Interviewer: The target is a DUF1353 domain-containing protein, with this sequence: MERFPDELVLRKLNGSEWEVQARFRYWSARLLWWIEVPAGFTTDLASIPWFGRWYVSVDGDHTKAAVVHDYLYTRASAATFPSLTRREADRVFREALRLRGVGPIKTWIMYAAVRIGGGRMYRDE

The starting minibinder is: QEHFFDDDDDEERRRRLFRRLVRYLLQAEEQGLTEKFEEFEEAVDREDDDDDPDALMQAGINFARRLVERRRQ

A model of the two together, with the target as the first chain:
């Protein structure tokens, strides 16, 4: 089973925002469920707040994981995952990075960055 | 109130802890961290706490430091 069966197609909006152009799915073994990011979802890829200055680049390897993670932080995703905690959403990010081929050390650096919270509000904040 | 001014100090502390974590992870990679990575994840996940963002970083530092410092003996 392909865990990322769709291509990620993003359109640049204003500033640093991007819009997902077509449904984008990720199968999470941690959740035993599909995370489906809808077309029209906008994100600034804030899951990595040091994005661009930190050498955890914007190549394709981690971008798919970041889009999934940003979506899990929204209230919209609670329709499918009403009990998902921030910690579990962050662990899904870690899972997805490894599936994309990001090495274990780099994955943990990125995971630690989102765990410390970088000014992000989880769902109801 | 004085305790509200801790937000800037807390952020700087977290940045310092994060830099220490990165340094120790890279050093510990040379000392077999990749081969022990499942043990590392389990140990750090056990200490992780949504109400204490430092806990994950401290646990990661502690594990990685033990690998690095065992080589010095």
């Amino acid at each position: 089973m392909e865990r990322f069966p769709d291509e990620l197609v993003l359109r640049k909006l204003n500033g640093s925002e991007w819009e997902v152009q077509a449904r984008f799915r990720y199968w999470s073994a941690r959740l035993l469920w599909w995370i489906e990011v809808p077309a029209g979802f906008t994100t600034d890829l804030a899951s990595i707040p040091w994005f661009g200055r930190w050498y955890v680049s914007v190549d394709g390897d981690h971008t798919k994981a970041a889009v999934v993670h940003d979506y899990l932080y929204t209230r919209a995703s609670a329709a499918t995952f009403p009990s998902l905690t921030r910690r579990e959403a962050d662990r899904v990010f870690r899972e997805a990075l490894r599936l994309r081929g990001v090495g274990p050390i780099k994955t943990w650096i990125m995971y630690a960055a989102v765990r410390i919270g970088g000014g992000r509000m989880y769902r109801d904040e | 109130q004085e305790h509200f001014f801790d937000d800037d100090d807390d952020e700087e502390r977290r940045r310092r802890l994060f830099r220490r974590l990165v340094r120790y992870l890279l050093q510990a990679e040379e000392q077999g961290l990749t081969e022990k990575f499942e043990e590392f994840e389990e140990a750090v996940d056990r200490e992780d706490d949504d109400d204490d963002p430092d806990a994950l970083m401290q646990a990661g530092i502690n594990f990685a430091r033990r690998l690095v410092e065992r080589r010095r003996q």

Designer: All structures and binding changes here are computed predictions, not observations.

Interviewer: The first mutant has p.Phe40Pro and p.Leu56Phe. Both original binder residues touch target Trp108, and the leucine also meets Tyr111, Ala112 and Arg115. Would this compromise the binder's hold?

Designer: Yes, severely, by prediction, and no reliable pose emerges. Proline may break helix 2, or phenylalanine may crowd the interface.

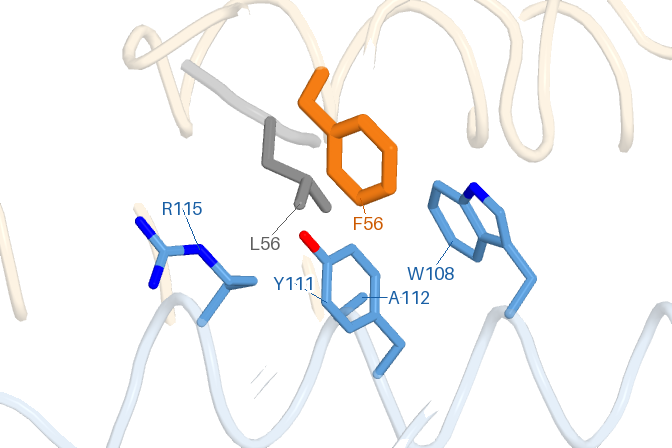
The p.Leu56Phe edit, old side chain gray and new orange, with target Trp108, Tyr111, Ala112 and Arg115 in blue. The close-ups each come from a single predicted structure, whose polar contacts are dashed; a bond that most other predictions lack is treated as absent in the text.

Interviewer: With p.Phe40Ile and p.Asp50Gln, replacing a contact with target Trp108 and a salt bridge to target Arg115, is the complex more or less stable?

Designer: Less stable, as modelled. Isoleucine makes no lasting contact, and glutamine only grazes target Arg87. The smaller hydrophobic side chain may lack the ring's reach.

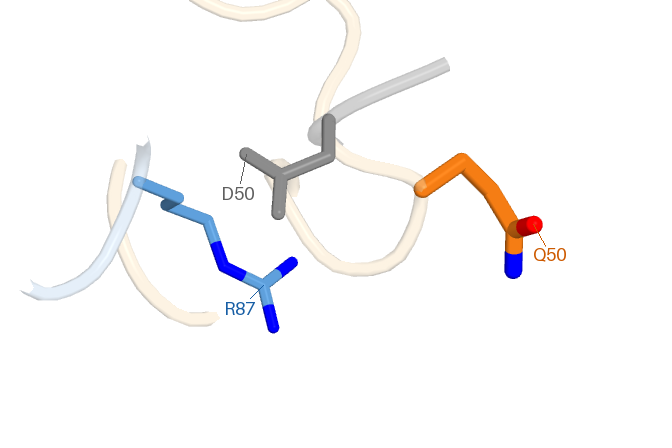
The p.Asp50Gln edit near target Arg87, with the old binder overlaid on the new pose.

Interviewer: What is the net effect of p.Leu26Ile, p.Leu33Val and p.Glu41Lys? The first leucine brushes target Ile105, the second rests against it, and the glutamate bonds to target Arg94 and Trp108.

Designer: A large predicted loss, with no dependable pose. Lysine may repel the target's arginine, though the edits aren't separated.

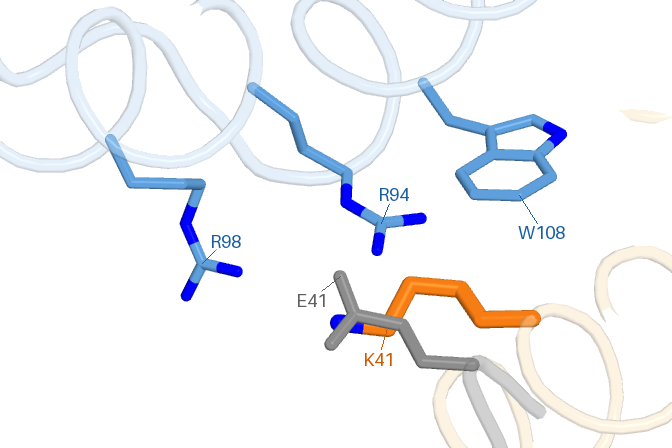
The p.Glu41Lys edit with target Arg94, Arg98 and Trp108.

Interviewer: Binder Arg14 skims target Ile116, binder Glu29 touches target Ile105, and binder Asp48 pairs with target Arg91 and Arg115. After p.Arg14Asn, p.Glu29Asp and p.Asp48Ser, is binding more or less avid?

Designer: Far less avid, the prediction suggests, and the binder's placement becomes uncertain. Removing the loop's charge beside those target arginines is a plausible cause.

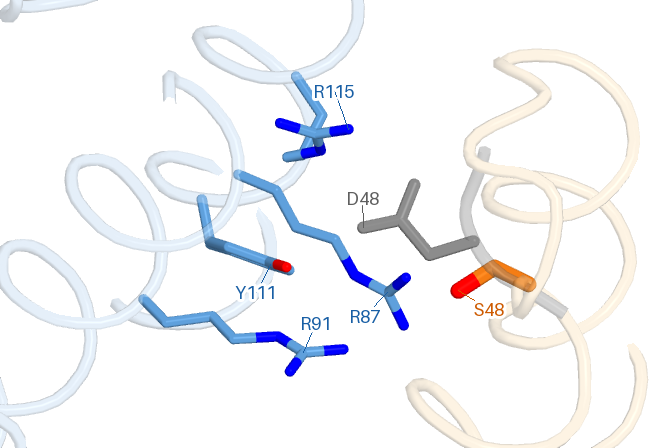
The p.Asp48Ser edit with target Arg87, Arg91, Tyr111 and Arg115.

Interviewer: What happens with p.Phe18Tyr, p.Arg46Glu and p.Met57Leu? The helix 1 phenylalanine lies on target Ile109, Ala112 and Ala113, the arginine has no regular partner, and the methionine meets target Ile116.

Designer: Predicted binding goes up, making this the parent for further edits. The tyrosine hydrogen-bonds to the backbone of target Ile109 and adds contacts with target Phe51 and Ile116. Leucine preserves the methionine's contact, and glutamate stays free. The hydroxyl may help by anchoring a ring already suited to this hydrophobic patch.

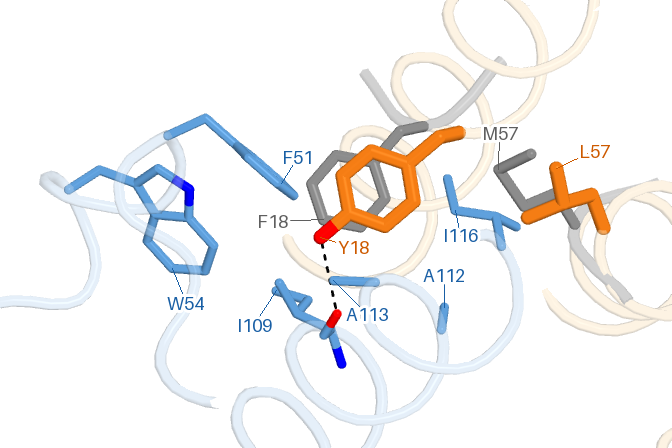
The p.Phe18Tyr and p.Met57Leu edits with target Phe51, Ile109, Ala112, Ala113 and Ile116.

Interviewer: Does the mutant with p.Val22Leu and p.Leu25Ala outperform the parent? These helix 1 positions touch target Ile109 and Ile105, respectively.

Designer: No, it is predicted to underperform badly. The new leucine keeps its partner, but alanine hardly reaches, and binder Glu41 loses its hydrogen bond to target Trp108. Redistributing bulk probably disturbs how the helices sit.

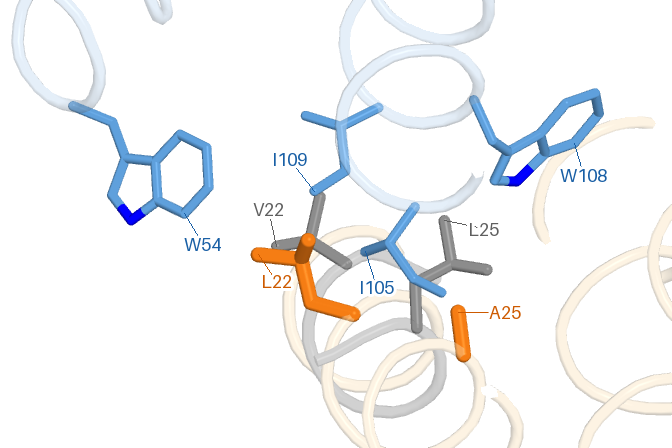
The p.Leu25Ala and p.Val22Leu edits with target Ile105, Trp108 and Ile109.

Interviewer: Would p.Arg15Leu and p.Glu38Tyr compromise the hold? The arginine brushes target Trp50 and Phe51, while the glutamate has no consistent contact.

Designer: Unlikely; the modelled hold is about the same, so the parent stays. Neither new side chain settles on the target, which may explain it.

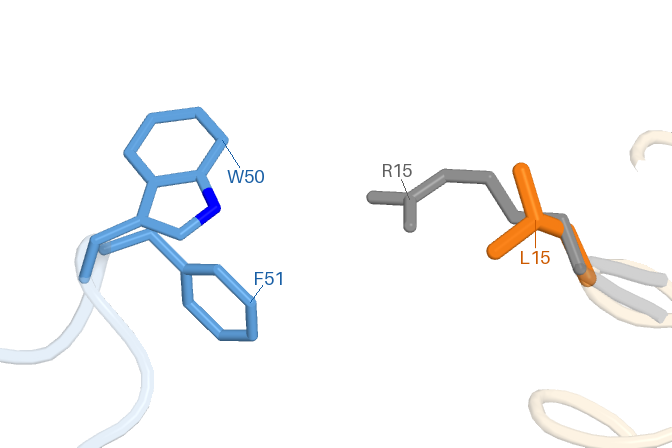
The p.Arg15Leu edit with target Trp50 and Phe51.

Interviewer: Would p.Val22Pro, p.Glu41Gln and p.Leu57Asn make the complex more or less stable? On the target, the valine meets Ile109, the glutamate Arg94 and Trp108, and the leucine Ile116.

Designer: Much less stable in the prediction, without a credible pose. Proline probably distorts helix 1, and polar asparagine is a poor match for isoleucine.

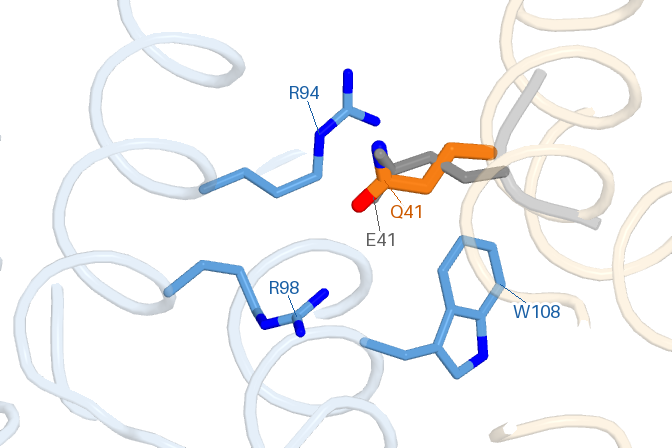
The p.Glu41Gln edit with target Arg94, Arg98 and Trp108.

Interviewer: What is the net effect of p.Arg14Lys, p.Tyr18Phe, p.Asp45Lys and p.Leu56Lys? In order, the old residues graze target Ile116, bond to its Ile109 backbone, pair with its Arg91 and Arg94, and nestle against its Trp108 and Tyr111.

Designer: A large computed loss, in a different pose. The ring still packs but loses its hydrogen bond. Binder Lys14 and Lys45 find no steady partners, and binder Lys56 sits near target Arg98. Added positive charge likely suits this arginine-rich surface poorly.

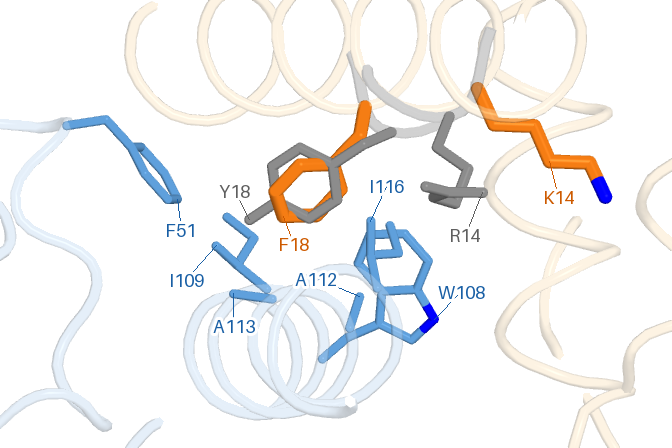
The p.Tyr18Phe and p.Arg14Lys edits with target Phe51, Trp108, Ile109 and Ile116.

Interviewer: After p.Val22Ile, p.Phe40Leu and p.Glu41Leu, is binding more or less avid? The valine touches target Ile109, the other two touch target Trp108, and the glutamate also pairs with target Arg94.

Designer: Much less avid, as modelled. Isoleucine adds target Phe51, but binder Leu40 disengages, and binder Leu41 keeps only the tryptophan contact. Binder Phe37 leaves that tryptophan too, so thinner packing there may be responsible.

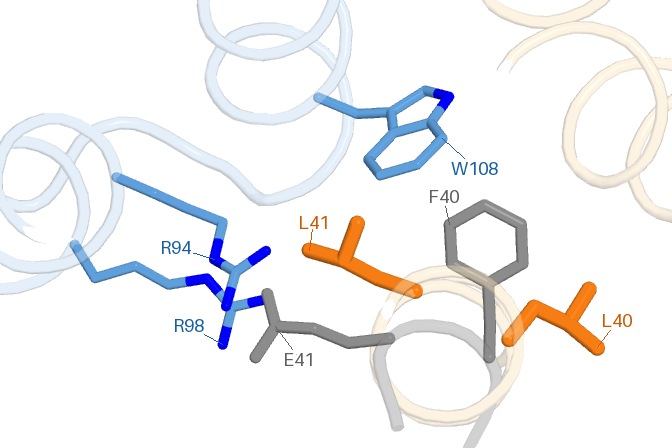
The p.Glu41Leu and p.Phe40Leu edits with target Arg94, Arg98 and Trp108.

Interviewer: What happens with p.Arg15Leu, p.Glu41Met, p.Asp50Ser and p.Gly60Ser? On the target, the arginine skims Trp50 and Phe51, the glutamate bonds to Arg94 and Trp108, and the aspartate pairs with Arg115. The helix 3 glycine has no partner.

Designer: Binding is expected to rise, and this becomes the parent. Leucine rests on target Phe51, methionine lies against target Trp108, and binder Ser60 hydrogen-bonds to that tryptophan. Binder Ser50 makes a backbone hydrogen bond with target Arg87, and binder Glu38 now pairs with target Arg98. Together these may outweigh the lost salt bridges.

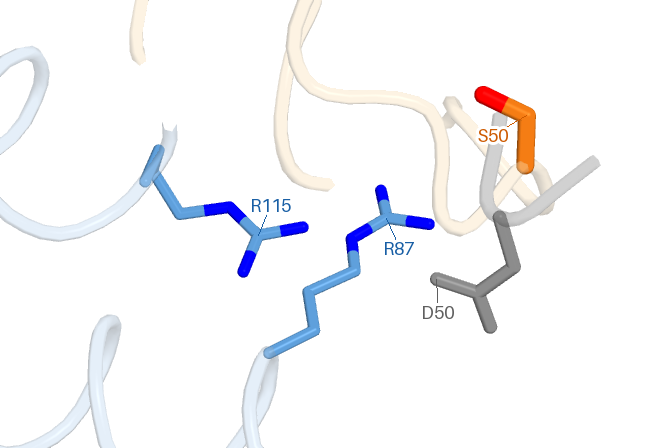
The p.Asp50Ser edit with target Arg87 and Arg115.

Interviewer: Does combining p.Glu29Tyr, p.Phe37Tyr, p.Glu38Asp and p.Glu42Ile outperform this parent? On the target, the first position touches Ile105, the second Trp108, and the third Arg98 and Pro104; the fourth grazes Arg94 and Trp108.

Designer: No, it underperforms in the prediction. The new residues keep similar partners, and aspartate gains a hydrogen bond to target Trp108 while binder Leu25 and Ser60 lose hold of it. That exchange may be unfavorable.

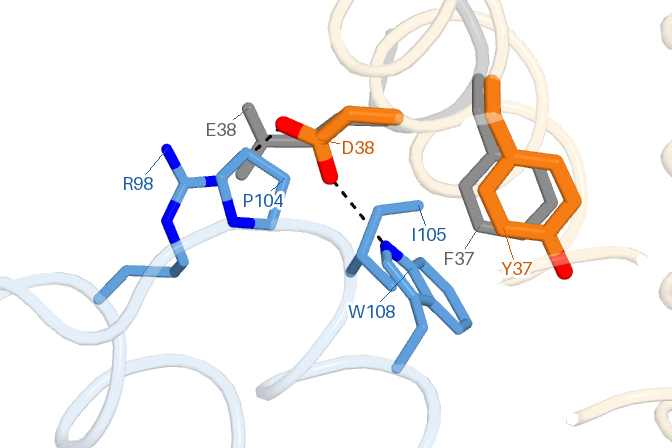
The p.Glu38Asp and p.Phe37Tyr edits with target Arg98, Pro104, Ile105 and Trp108.

Interviewer: Would p.Phe37Lys, p.Asp49Gln, p.Asp51Val and p.Pro53Val compromise the hold? The phenylalanine touches target Trp108, both loop aspartates meet target Arg87, and the second also pairs with target Arg115. The proline rests on target Arg115 and Ile116.

Designer: Yes, the predicted hold weakens greatly. Lysine moves to target Pro104 and Ile105, and the loop replacements make only glancing contacts, although binder Val53 keeps the proline's partners. Losing both aromatic packing and a salt bridge probably hurts.

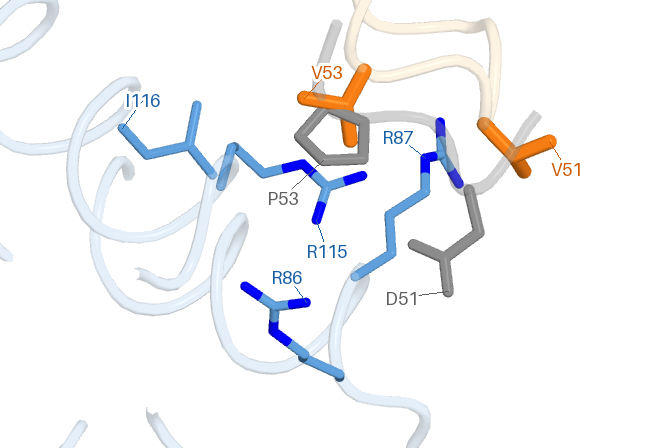
The p.Pro53Val and p.Asp51Val edits with target Arg87, Arg115 and Ile116.

Interviewer: With p.Thr34Tyr and p.Glu46Arg, is the complex more or less stable? The threonine touches target Pro104 and Ile105, and the glutamate now pairs with target Arg30.

Designer: Less stable, by computation. Tyrosine keeps only the proline contact, arginine has no partner, and binder Glu38 loses its bridge to target Arg98. Either extra bulk or reversed charge on helix 2 could contribute.

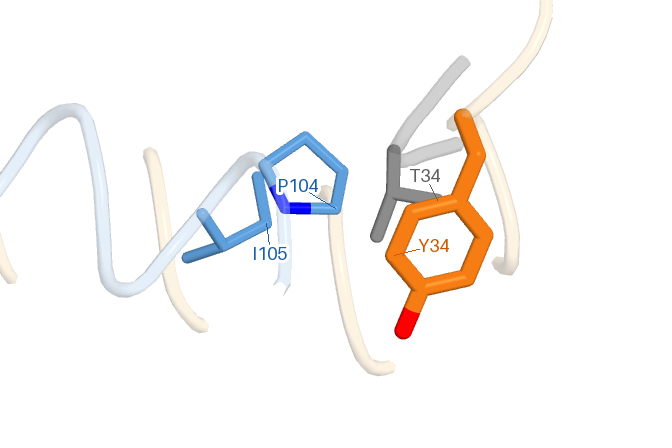
The p.Thr34Tyr edit with target Pro104 and Ile105.

Interviewer: What is the net effect of p.Thr34Gly and p.Glu38Tyr, replacing that same threonine and the glutamate beside target Arg98 and Pro104?

Designer: A predicted gain, and both edits carry forward. Glycine makes little contact, but tyrosine spreads across target Arg94, Arg98, Pro104, Thr107 and Trp108, while binder Glu35 takes over the salt bridge. This tyrosine found no partner earlier, so it may depend on room left by glycine or on the intervening edits.

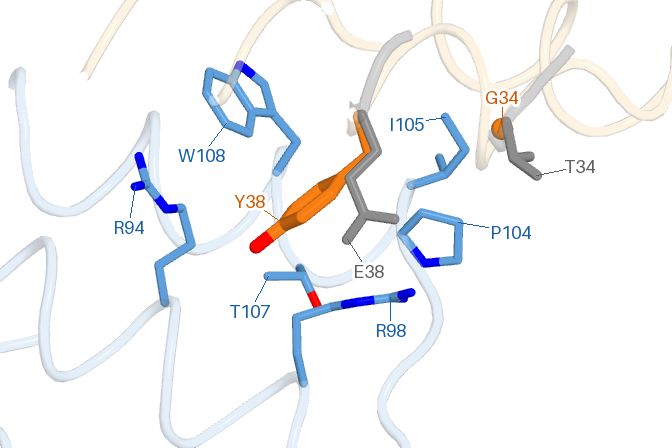
The p.Glu38Tyr and p.Thr34Gly edits with target Arg94, Arg98, Pro104, Thr107 and Trp108.

Interviewer: After p.Tyr38Gln, p.Met41Ile, p.Asp49Glu and p.Pro53Trp, is binding more or less avid? Besides that tyrosine, these replace residues touching target Trp108, grazing its Arg87, and resting on its Arg115 and Ile116.

Designer: Less avid, the prediction suggests, and the pose shifts. Isoleucine and tryptophan add packing, and glutamate makes a backbone hydrogen bond, but glutamine reaches only target Arg98 and Pro104. Losing the broad aromatic contact may outweigh those additions.

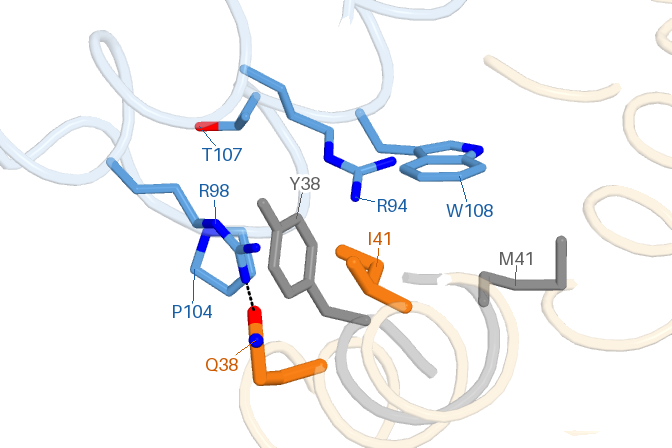
The p.Tyr38Gln and p.Met41Ile edits with target Arg94, Arg98, Pro104 and Trp108.

Interviewer: Which design comes out best?

Designer: The one carrying p.Arg15Leu, p.Phe18Tyr, p.Thr34Gly, p.Glu38Tyr, p.Glu41Met, p.Arg46Glu, p.Asp50Ser, p.Met57Leu and p.Gly60Ser. It is predicted to bind far better than the start, with a confidently modelled interface. Its sequence is: QEHFFDDDDDEERRLRLYRRLVRYLLQAEEQGLGEKFYEFMEAVDEEDDSDDPDALLQASINFARRLVERRRQ

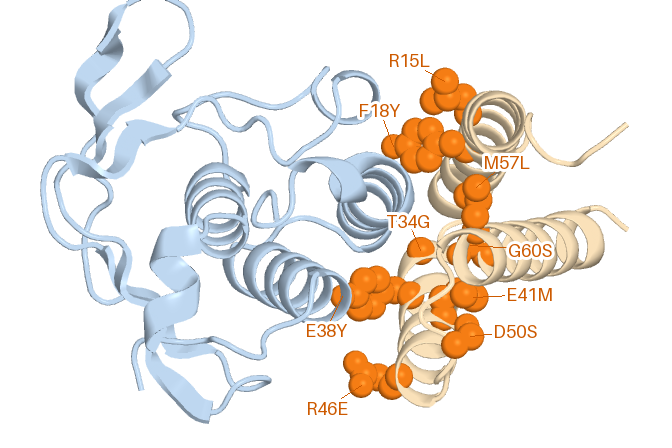
The final complex, target pale blue and binder pale orange, with side chains that differ from the start as orange spheres.

Interviewer: What does this target want from a binder?

Designer: The predictions favor hydrophobic packing bordered by acidic residues, though the grouped edits leave individual contributions uncertain. Binder Leu15, Tyr18, Val22, Leu25 and Leu57 cover target Phe51, Ile105, Ile109 and Ile116, with the tyrosine adding a hydrogen bond to the backbone. Binder Phe37, Tyr38 and Met41 surround target Trp108, with Ser60 as a small polar partner and little bulk at position 34. Binder Pro53 and Leu56 lie against target Arg115, while binder Glu35, Asp45, Glu46 and Asp51 pair with the target's arginines.

They disfavor mutants that put proline inside helices 1 or 2, face those arginines with positive charge, shorten binder Leu25, or strip aromatic rings from binder positions 37, 38 or 40.